Side-chain preferences of a minibinder against intestinal fatty acid-binding protein

A phenylalanine in a loop between two strands marks this site on the intestinal fatty acid-binding protein of Pteropodinae, beside a helix bearing both aliphatic and basic side chains.

Target sequence: MAFDGAWKTDRNENYDKFLEKMGVSMIKRKLAAHDNLKLIIKQEGNKFTVRESSTFRDIEIVFELGVTFNYSLADGTELSGTWSLEGNKLVGKFKRVDNGNELNAVREVIGGEMVQTYMYEGVEAKRIFKKQ

Starting design, a 68-residue minibinder: VPLSPEERRRREEMERLAEEFVDLFIERKDRDGDRGLPKLRRIFRAFERAMARGNPAELREAIRELKQ

The two are predicted to dock like this:
Amino acid sequence: MAFDGAWKTDRNENYDKFLEKMGVSMIKRKLAAHDNLKLIIKQEGNKFTVRESSTFRDIEIVFELGVTFNYSLADGTELSGTWSLEGNKLVGKFKRVDNGNELNAVREVIGGEMVQTYMYEGVEAKRIFKKQ
Amino acid sequence: VPLSPEERRRREEMERLAEEFVDLFIERKDRDGDRGLPKLRRIFRAFERAMARGNPAELREAIRELKQ
């Protein structure tokens, strides 16, 4: 499956500004700039298992396409939403539990890279992962 | 209602200590690599608790553990 495999962050685009718009403190943004996030993704039909490994934690997220689930960001922000497949793209539509604001995401695999685009309150950012 | 002088001093101390902690944490993470990660994660959780409680003594202790 196109998203299957081990992925490691390679570079970010506008990620600090996105985190600032999300209300993440300067101290936590400094930590985020130095974090080496790894993802291990396995798709089995509509079920995704994503293991996230960062400086701060190892977690496993399991979701089904189109099925609402809850996710806690590393800073403690709680999200509720879904992932769907739209062609070659994983499209994430989430809301923050604390204020109802929309956080949208797209994952797309292009060659050996997975590009994750975030959109929040008019700010767009990217995290680019390389396949290991 | 503005913060009392004592409340302001504590807040400013927490801010100074938090910045010191993060600088040391990043330095240790870069120096120690993955082998040091379990200890760093434990210390980071102590840092998060100290920040949530607003407790400078707990934050100073977390910094001390980073310095070893």
């Amino acid at each position: 499956m196109a998203f299957d495999g081990a992925w490691k962050t390679d570079r970010n685009e506008n990620y600090d500004k996105f985190l600032e718009k999300m209300g993440v403190s300067m101290i936590k943004r400094k930590l985020a700039a130095h974090d080496n996030l790894k993802l291990i993704i396995k798709q089995e039909g509509n079920k995704f298992t994503v293991r996230e490994s960062s400086t701060f934690r190892d977690i496993e997220i399991v979701f089904e396409l189109g099925v609402t689930f809850n996710y806690s960001l590393a800073d403690g922000t709680e999200l509720s939403g879904t992932w769907s497949l739209e062609g070659n793209k994983l499209v994430g539509k989430f809301k923050r539990v604390d204020n109802g604001n929309e956080l949208n995401a797209v994952r797309e695999v292009i060659g050996g890279e997975m590009v994750q685009t975030y959109m929040y309150e008019g700010v767009e950012a990217k995290r680019i992962f390389k396949k290991q | 209602v503005p913060l009392s002088p004592e409340e302001r001093r504590r807040r400013e101390e927490m801010e100074r200590l938090a910045e010191e902690f993060v600088d040391l944490f990043i330095e240790r993470k870069d120096r120690d690599g993955d082998r040091g990660l379990p200890k760093l994660r434990r210390i980071f959780r102590a840092f998060e608790r100290a920040m949530a409680r607003g407790n400078p003594a707990e934050l100073r202790e977390a910094i001390r553990e980073l310095k070893q």

All structures and outcomes here are computed predictions, not measurements.

That phenylalanine, target Phe56, initially meets Phe25 from the binder's first helix and Arg41 and Phe44 from its second. The first helix also lies along Ile27, Lys30, Leu31 and His34 of the target helix. Every replacement is in the binder, and each variant is built on and compared with the working design, the best so far.

1. The pair p.Arg41Lys and p.Gly54Asn is disfavored by the calculation. Lysine keeps the salt bridge to target Asp58 and the hydrogen bond to the Ser54 backbone, but loses arginine's bond to the Thr55 backbone and its contact with Phe56 and Arg57. Binder position 54, in a loop, makes no stable contact either way, so the missing guanidinium group is the likelier cause.

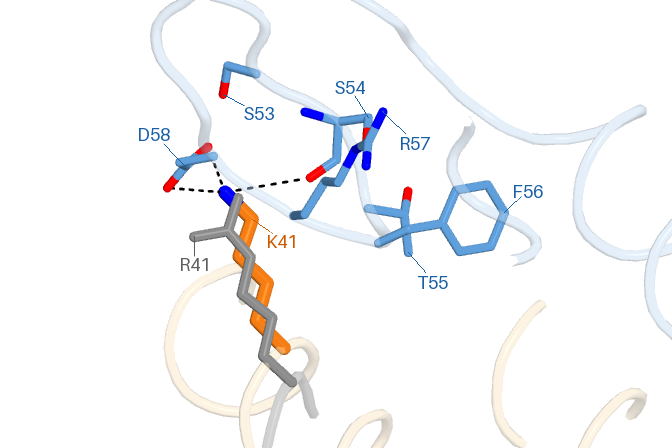
The p.Arg41Lys replacement, old side chain gray and new orange, with target Ser53 through Asp58 in blue. In every panel, a dashed line is a polar contact in that particular model; the discussion ignores those that don't recur across predictions.

2. Together, p.Val22Phe and p.Asp23Tyr come out far behind in the prediction. In the first helix, Val22 rests against target Ile27, Lys30 and Leu31, while Asp23 pairs with the charge of Lys30. The variant cannot be placed reliably, perhaps because of aromatic bulk, the missing salt bridge, or both.

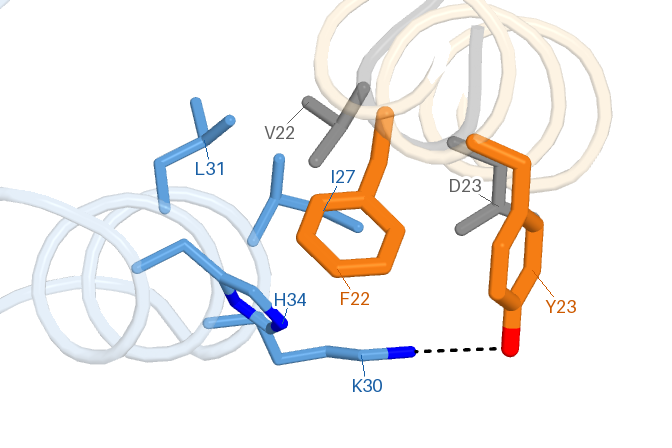
The p.Val22Phe and p.Asp23Tyr replacements with target Ile27, Lys30, Leu31 and His34.

3. The replacement p.Ala52Glu is computed to be about neutral and is not kept. Neither side chain at this second-helix position consistently reaches the target.

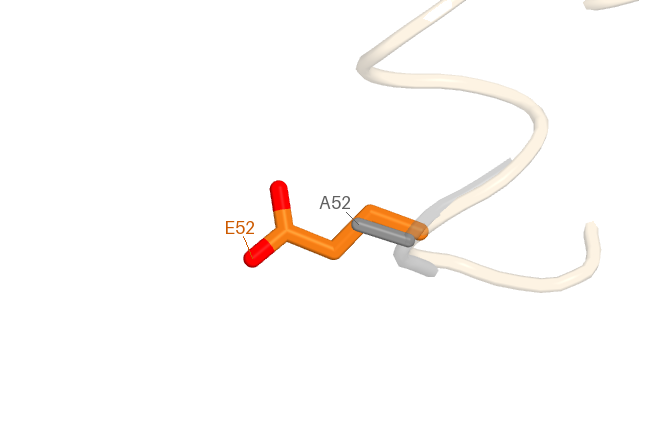
The p.Ala52Glu replacement, with no target residue near enough to draw.

4. The calculation strongly disfavors p.Phe25Val. The ring spans target Leu31, Thr55 and Phe56, whereas valine reaches only Leu31. Binder Ala18 gains target Ile27, but binder Lys29 and Leu37 stop packing against His34 and Thr55, respectively. A large side chain seems necessary to bridge the target's helix and loop.

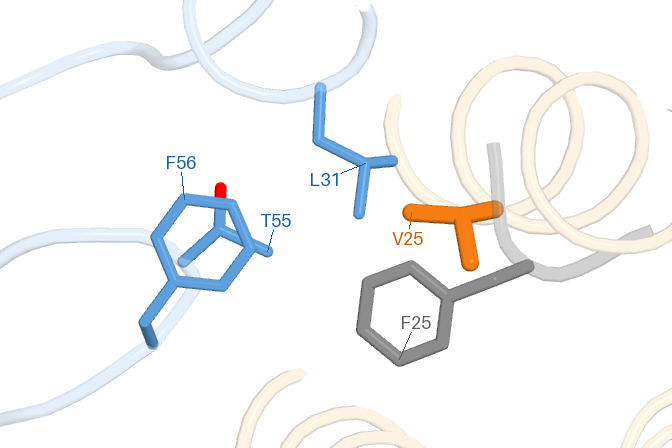
The p.Phe25Val replacement with target Leu31, Thr55 and Phe56.

5. A variant carrying p.Glu19Gln and p.Lys29Glu is computed to be highly unfavorable. Gln19 sits closer to target Ile27 and hydrogen-bonds to Lys30. Glu29 bonds to target Thr55 but gives up lysine's packing and backbone hydrogen bond at His34, while binder Phe25 and Leu37 lose contacts with the loop. A carboxylate cannot donate to a backbone carbonyl, which may contribute, although the replacements are not separated.

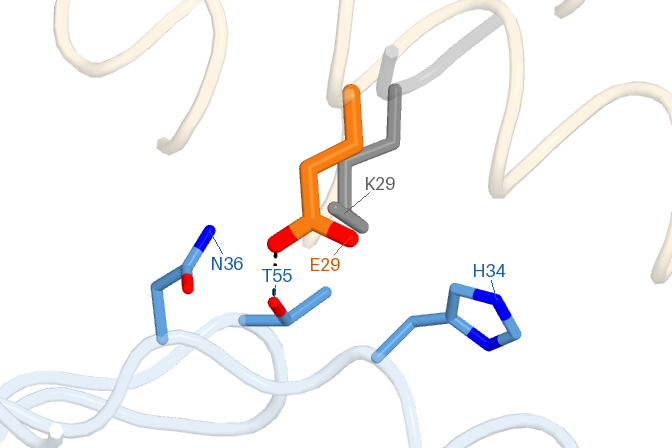
The p.Lys29Glu replacement with target His34, Asn36 and Thr55.

6. With p.Ile26Gln and p.Arg41Asp, the design falls far behind in the prediction. No dependable arrangement of the complex emerges. Glutamine puts a polar group where isoleucine lies against target Lys30 and His34, and aspartate would face the like charge of target Asp58. Either could be responsible.

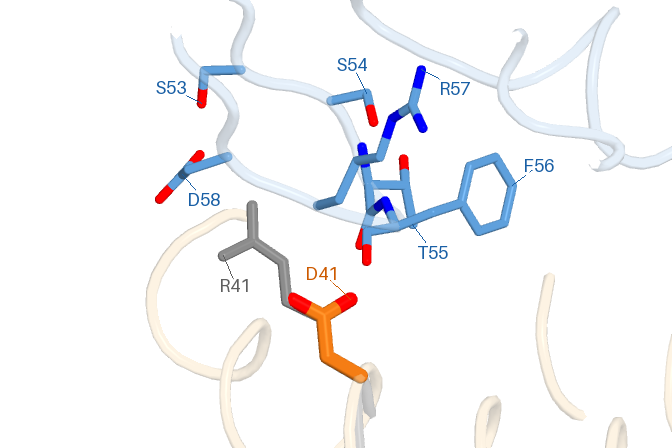
The p.Arg41Asp replacement, overlaid on the working design's pose, with target Ser53 through Asp58.

7. The combination of p.Glu19Asp and p.Val22Ala comes out about level and is not carried forward. Asp19 forms a salt bridge with target Lys30, where glutamate only grazes Ile27. Ala22 lets go of Ile27 and binder Phe25 loses Phe56, but binder Ala18 and Ile26 pick up target Ile27 and Leu31, respectively. Gains and losses plausibly cancel.

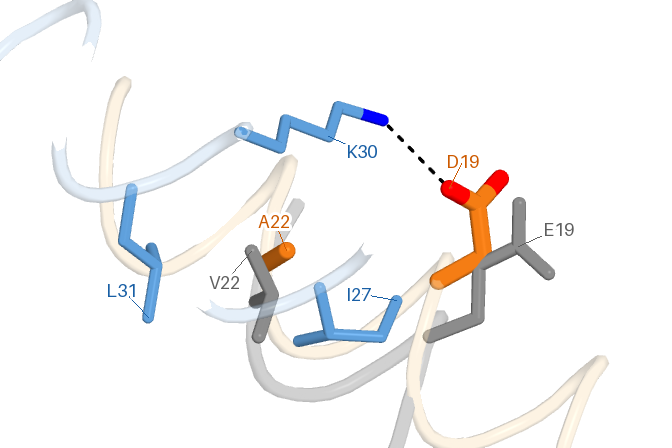
The p.Val22Ala and p.Glu19Asp replacements with target Ile27, Lys30 and Leu31.

8. Introducing p.Lys29Trp with p.Leu37Ile is strongly disfavored by the calculation. Tryptophan covers target His34, Asn36, Thr55 and Phe56 and hydrogen-bonds to Thr55. Binder Ile37 still touches Thr55, and binder Asp30 gains a bond to His34. Lysine's bond to the His34 backbone disappears, but otherwise the contacts do not explain so large a setback.

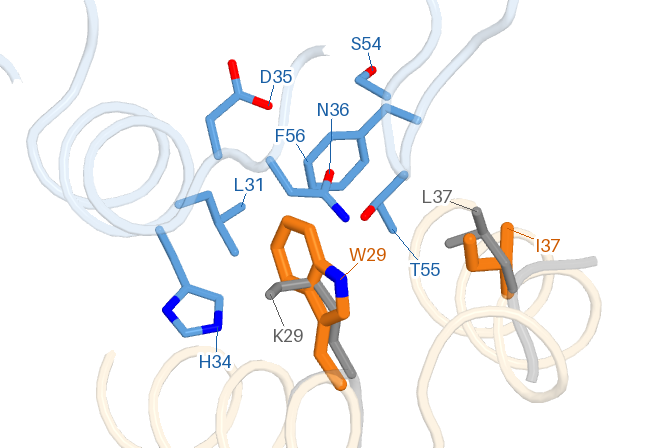
The p.Lys29Trp and p.Leu37Ile replacements with target residues including His34, Asn36, Thr55 and Phe56.

9. The pair p.Arg41Asp and p.Phe44Glu is computed to be very unfavorable. The binder's placement becomes uncertain. One carboxylate replaces the partner of target Asp58, and another replaces a ring lying on target Leu31 and Phe56, so repulsion and lost hydrophobic packing may both contribute.

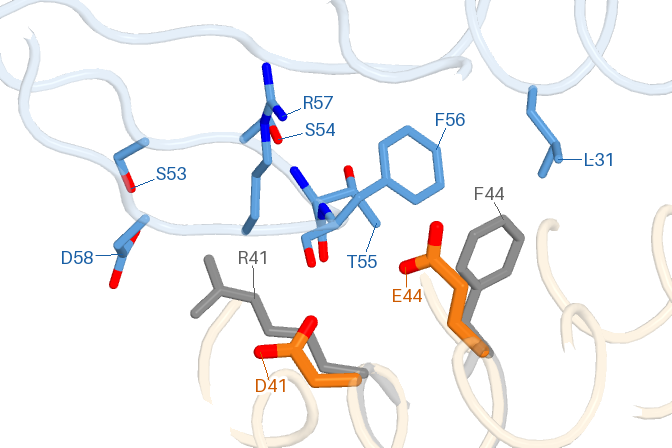
The p.Arg41Asp and p.Phe44Glu replacements, overlaid on the working design's pose, with target Leu31 and Ser53 through Asp58.

10. Combining p.Arg41Leu with p.Phe44Tyr comes out behind in the prediction. Tyrosine preserves the ring contacts with target Leu31 and Phe56, but leucine only brushes Thr55 and Phe56 and offers none of arginine's polar bonds. Binder Lys29 and Leu37 also lose packing. The contacts point toward position 41, without excluding a cost from the added hydroxyl.

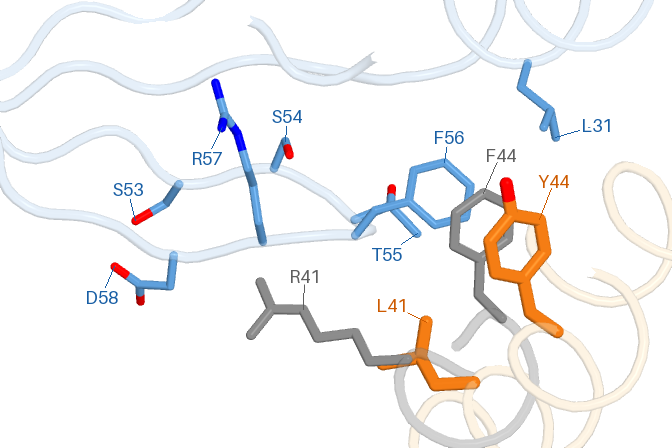
The p.Arg41Leu and p.Phe44Tyr replacements with target Leu31 and Ser53 through Asp58.

11. On its own, p.Leu37Ser is heavily disfavored by the calculation. Leucine leans on target Thr55, which serine does not steadily reach. Binder Phe25 also loses target Leu31, and Arg41 no longer lies against Phe56 and Arg57, suggesting that leucine's bulk helps seat neighboring side chains.

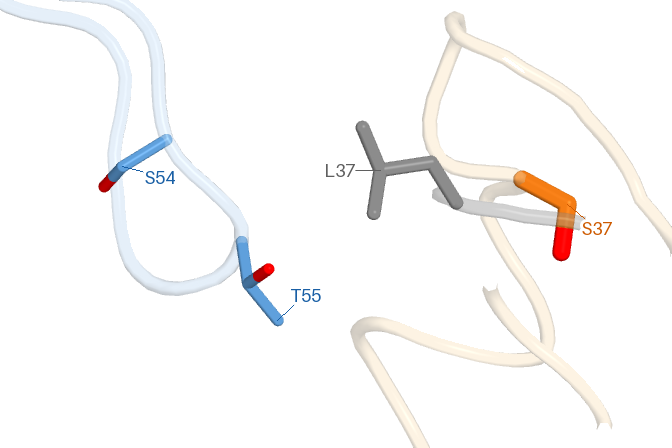
The p.Leu37Ser replacement with target Ser54 and Thr55.

12. The replacement p.Leu40Val is favored by the calculation and enters the working design. Neither residue has a stable target contact, but adjacent Arg41 gains a hydrogen bond to the backbone of target Arg57. The effect is presumably indirect, perhaps an adjustment in how the second helix sits.

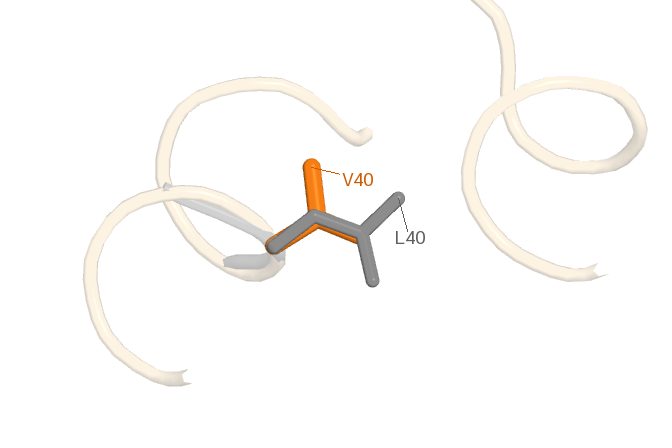
The p.Leu40Val replacement, with no target residue within drawing distance.

13. With p.Phe44Leu, the variant comes out far behind in the prediction. Leucine still touches target Leu31 and Phe56, yet binder Phe25 loses Phe56 and binder Leu37 loses Thr55. Hydrophobicity alone appears insufficient, and the flat ring may support the surrounding packing.

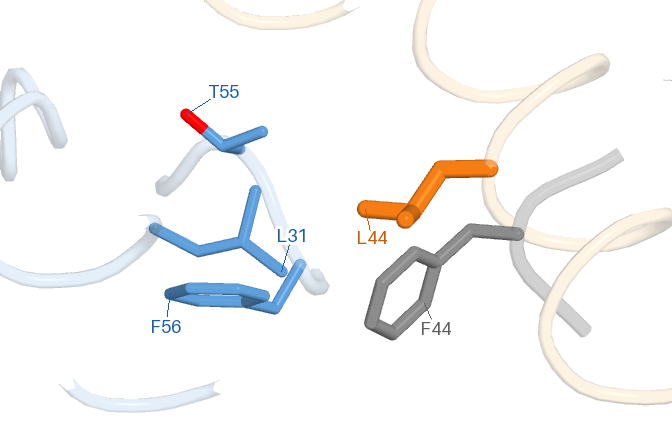
The p.Phe44Leu replacement with target Leu31, Thr55 and Phe56.

14. The calculation disfavors p.Lys29Val. Valine retains contact with target Thr55 but loses both the packing and the backbone hydrogen bond at His34, consistent with a need for lysine's reach and terminal amine.

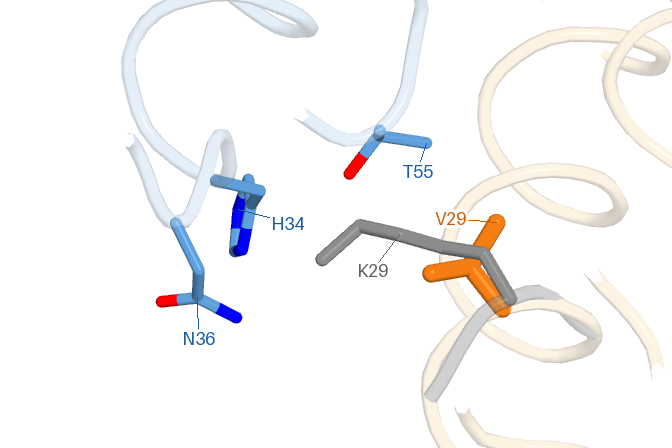
The p.Lys29Val replacement with target His34, Asn36 and Thr55.

15. The replacement p.Leu37Glu is computed to be unfavorable. Glutamate trades packing against target Thr55 for a hydrogen bond, and binder Lys29 also bonds there. However, Arg41 loses target Phe56 and its bond to the Arg57 backbone, and binder Asp34 loses a salt bridge to target Lys38. The new polar contacts apparently fail to compensate.

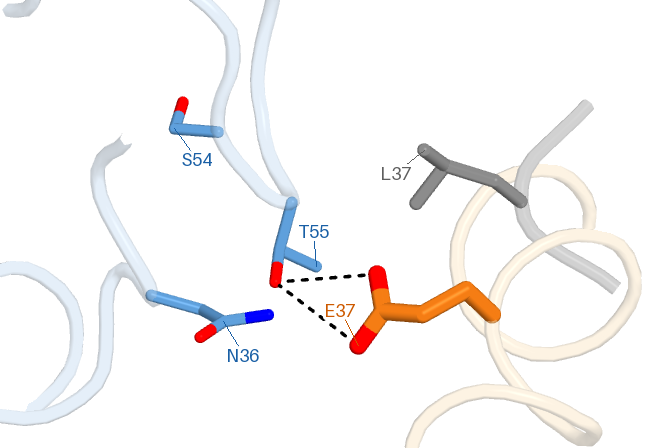
The p.Leu37Glu replacement with target Asn36, Ser54 and Thr55.

16. Alone, p.Arg41Ser is strongly disfavored by the calculation. The complex has no trustworthy modelled arrangement. Serine is probably too short to reproduce arginine's bonds to the backbone of target Ser54, Thr55 and Arg57, and it has no charge to offer Asp58.

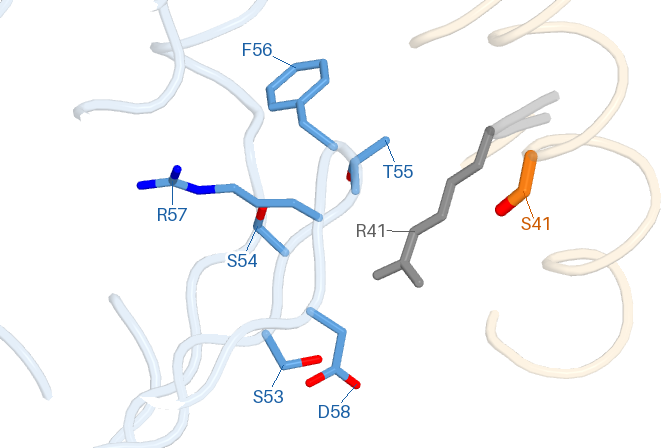
The p.Arg41Ser replacement with target Ser53 through Asp58.

17. Together, p.Val22Ala and p.Glu48Met come out ahead in the prediction, and both are kept. Methionine reaches target Lys28 and Asp75, where glutamate has no lasting contact. Ala22 retains only target Leu31, while binder Ala18 and Phe47 gain Ile27 and Leu31, respectively. Arg41 bonds to target Ser53 but releases the Thr55 and Arg57 backbones, and binder Leu37 leaves Thr55. The new methionine surface may help, but neither replacement is tested alone.

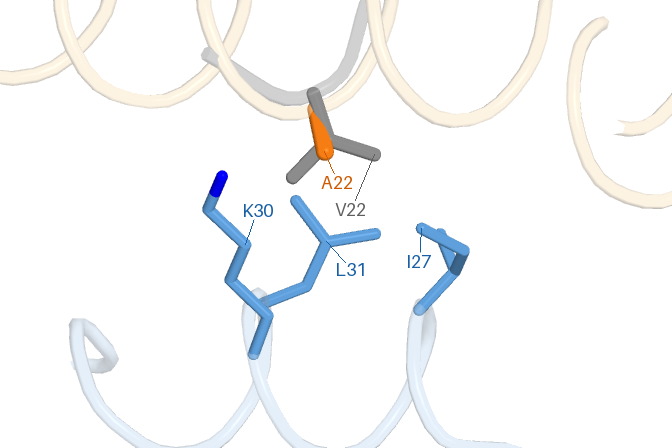
The p.Val22Ala replacement with target Ile27, Lys30 and Leu31.

The best design overall carries p.Val22Ala, p.Leu40Val and p.Glu48Met. It comes out far ahead of the start in the prediction, with a confidently modelled interface.

Final sequence: VPLSPEERRRREEMERLAEEFADLFIERKDRDGDRGLPKVRRIFRAFMRAMARGNPAELREAIRELKQ

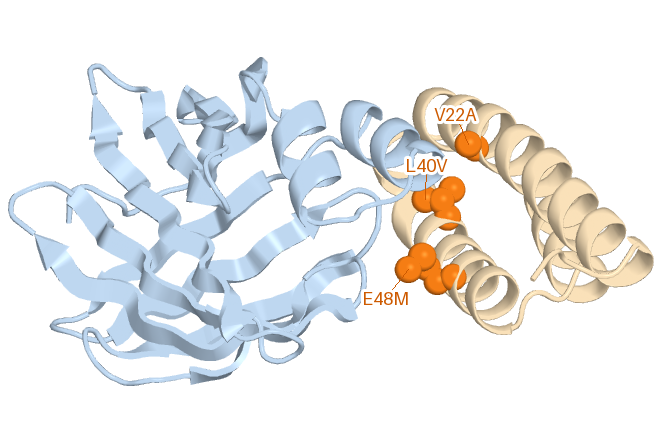
The final complex, target pale blue and binder pale orange, with side chains that differ from the start as orange spheres.

The predictions favor a binder that surrounds target Leu31 and Phe56 with phenylalanines at positions 25 and 44 and flanks them with long, basic side chains. Binder Arg41 engages target Asp58 and the nearby strand backbone, while binder Lys29 reaches the His34 backbone. Binder Asp23 and Ile26 complement target Lys30, although neither is varied alone.

Around this core, the calculation prefers leucine to serine or glutamate at binder position 37, even though its direct contact is absent from the final model. It also favors valine at 40, and alanine at 22 together with methionine at 48. It argues against smaller aliphatic residues in place of the central rings, shorter or acidic residues at 29 and 41, and paired aromatics at 22 and 23. Added contacts, as with tryptophan at 29, do not by themselves imply stronger predicted binding.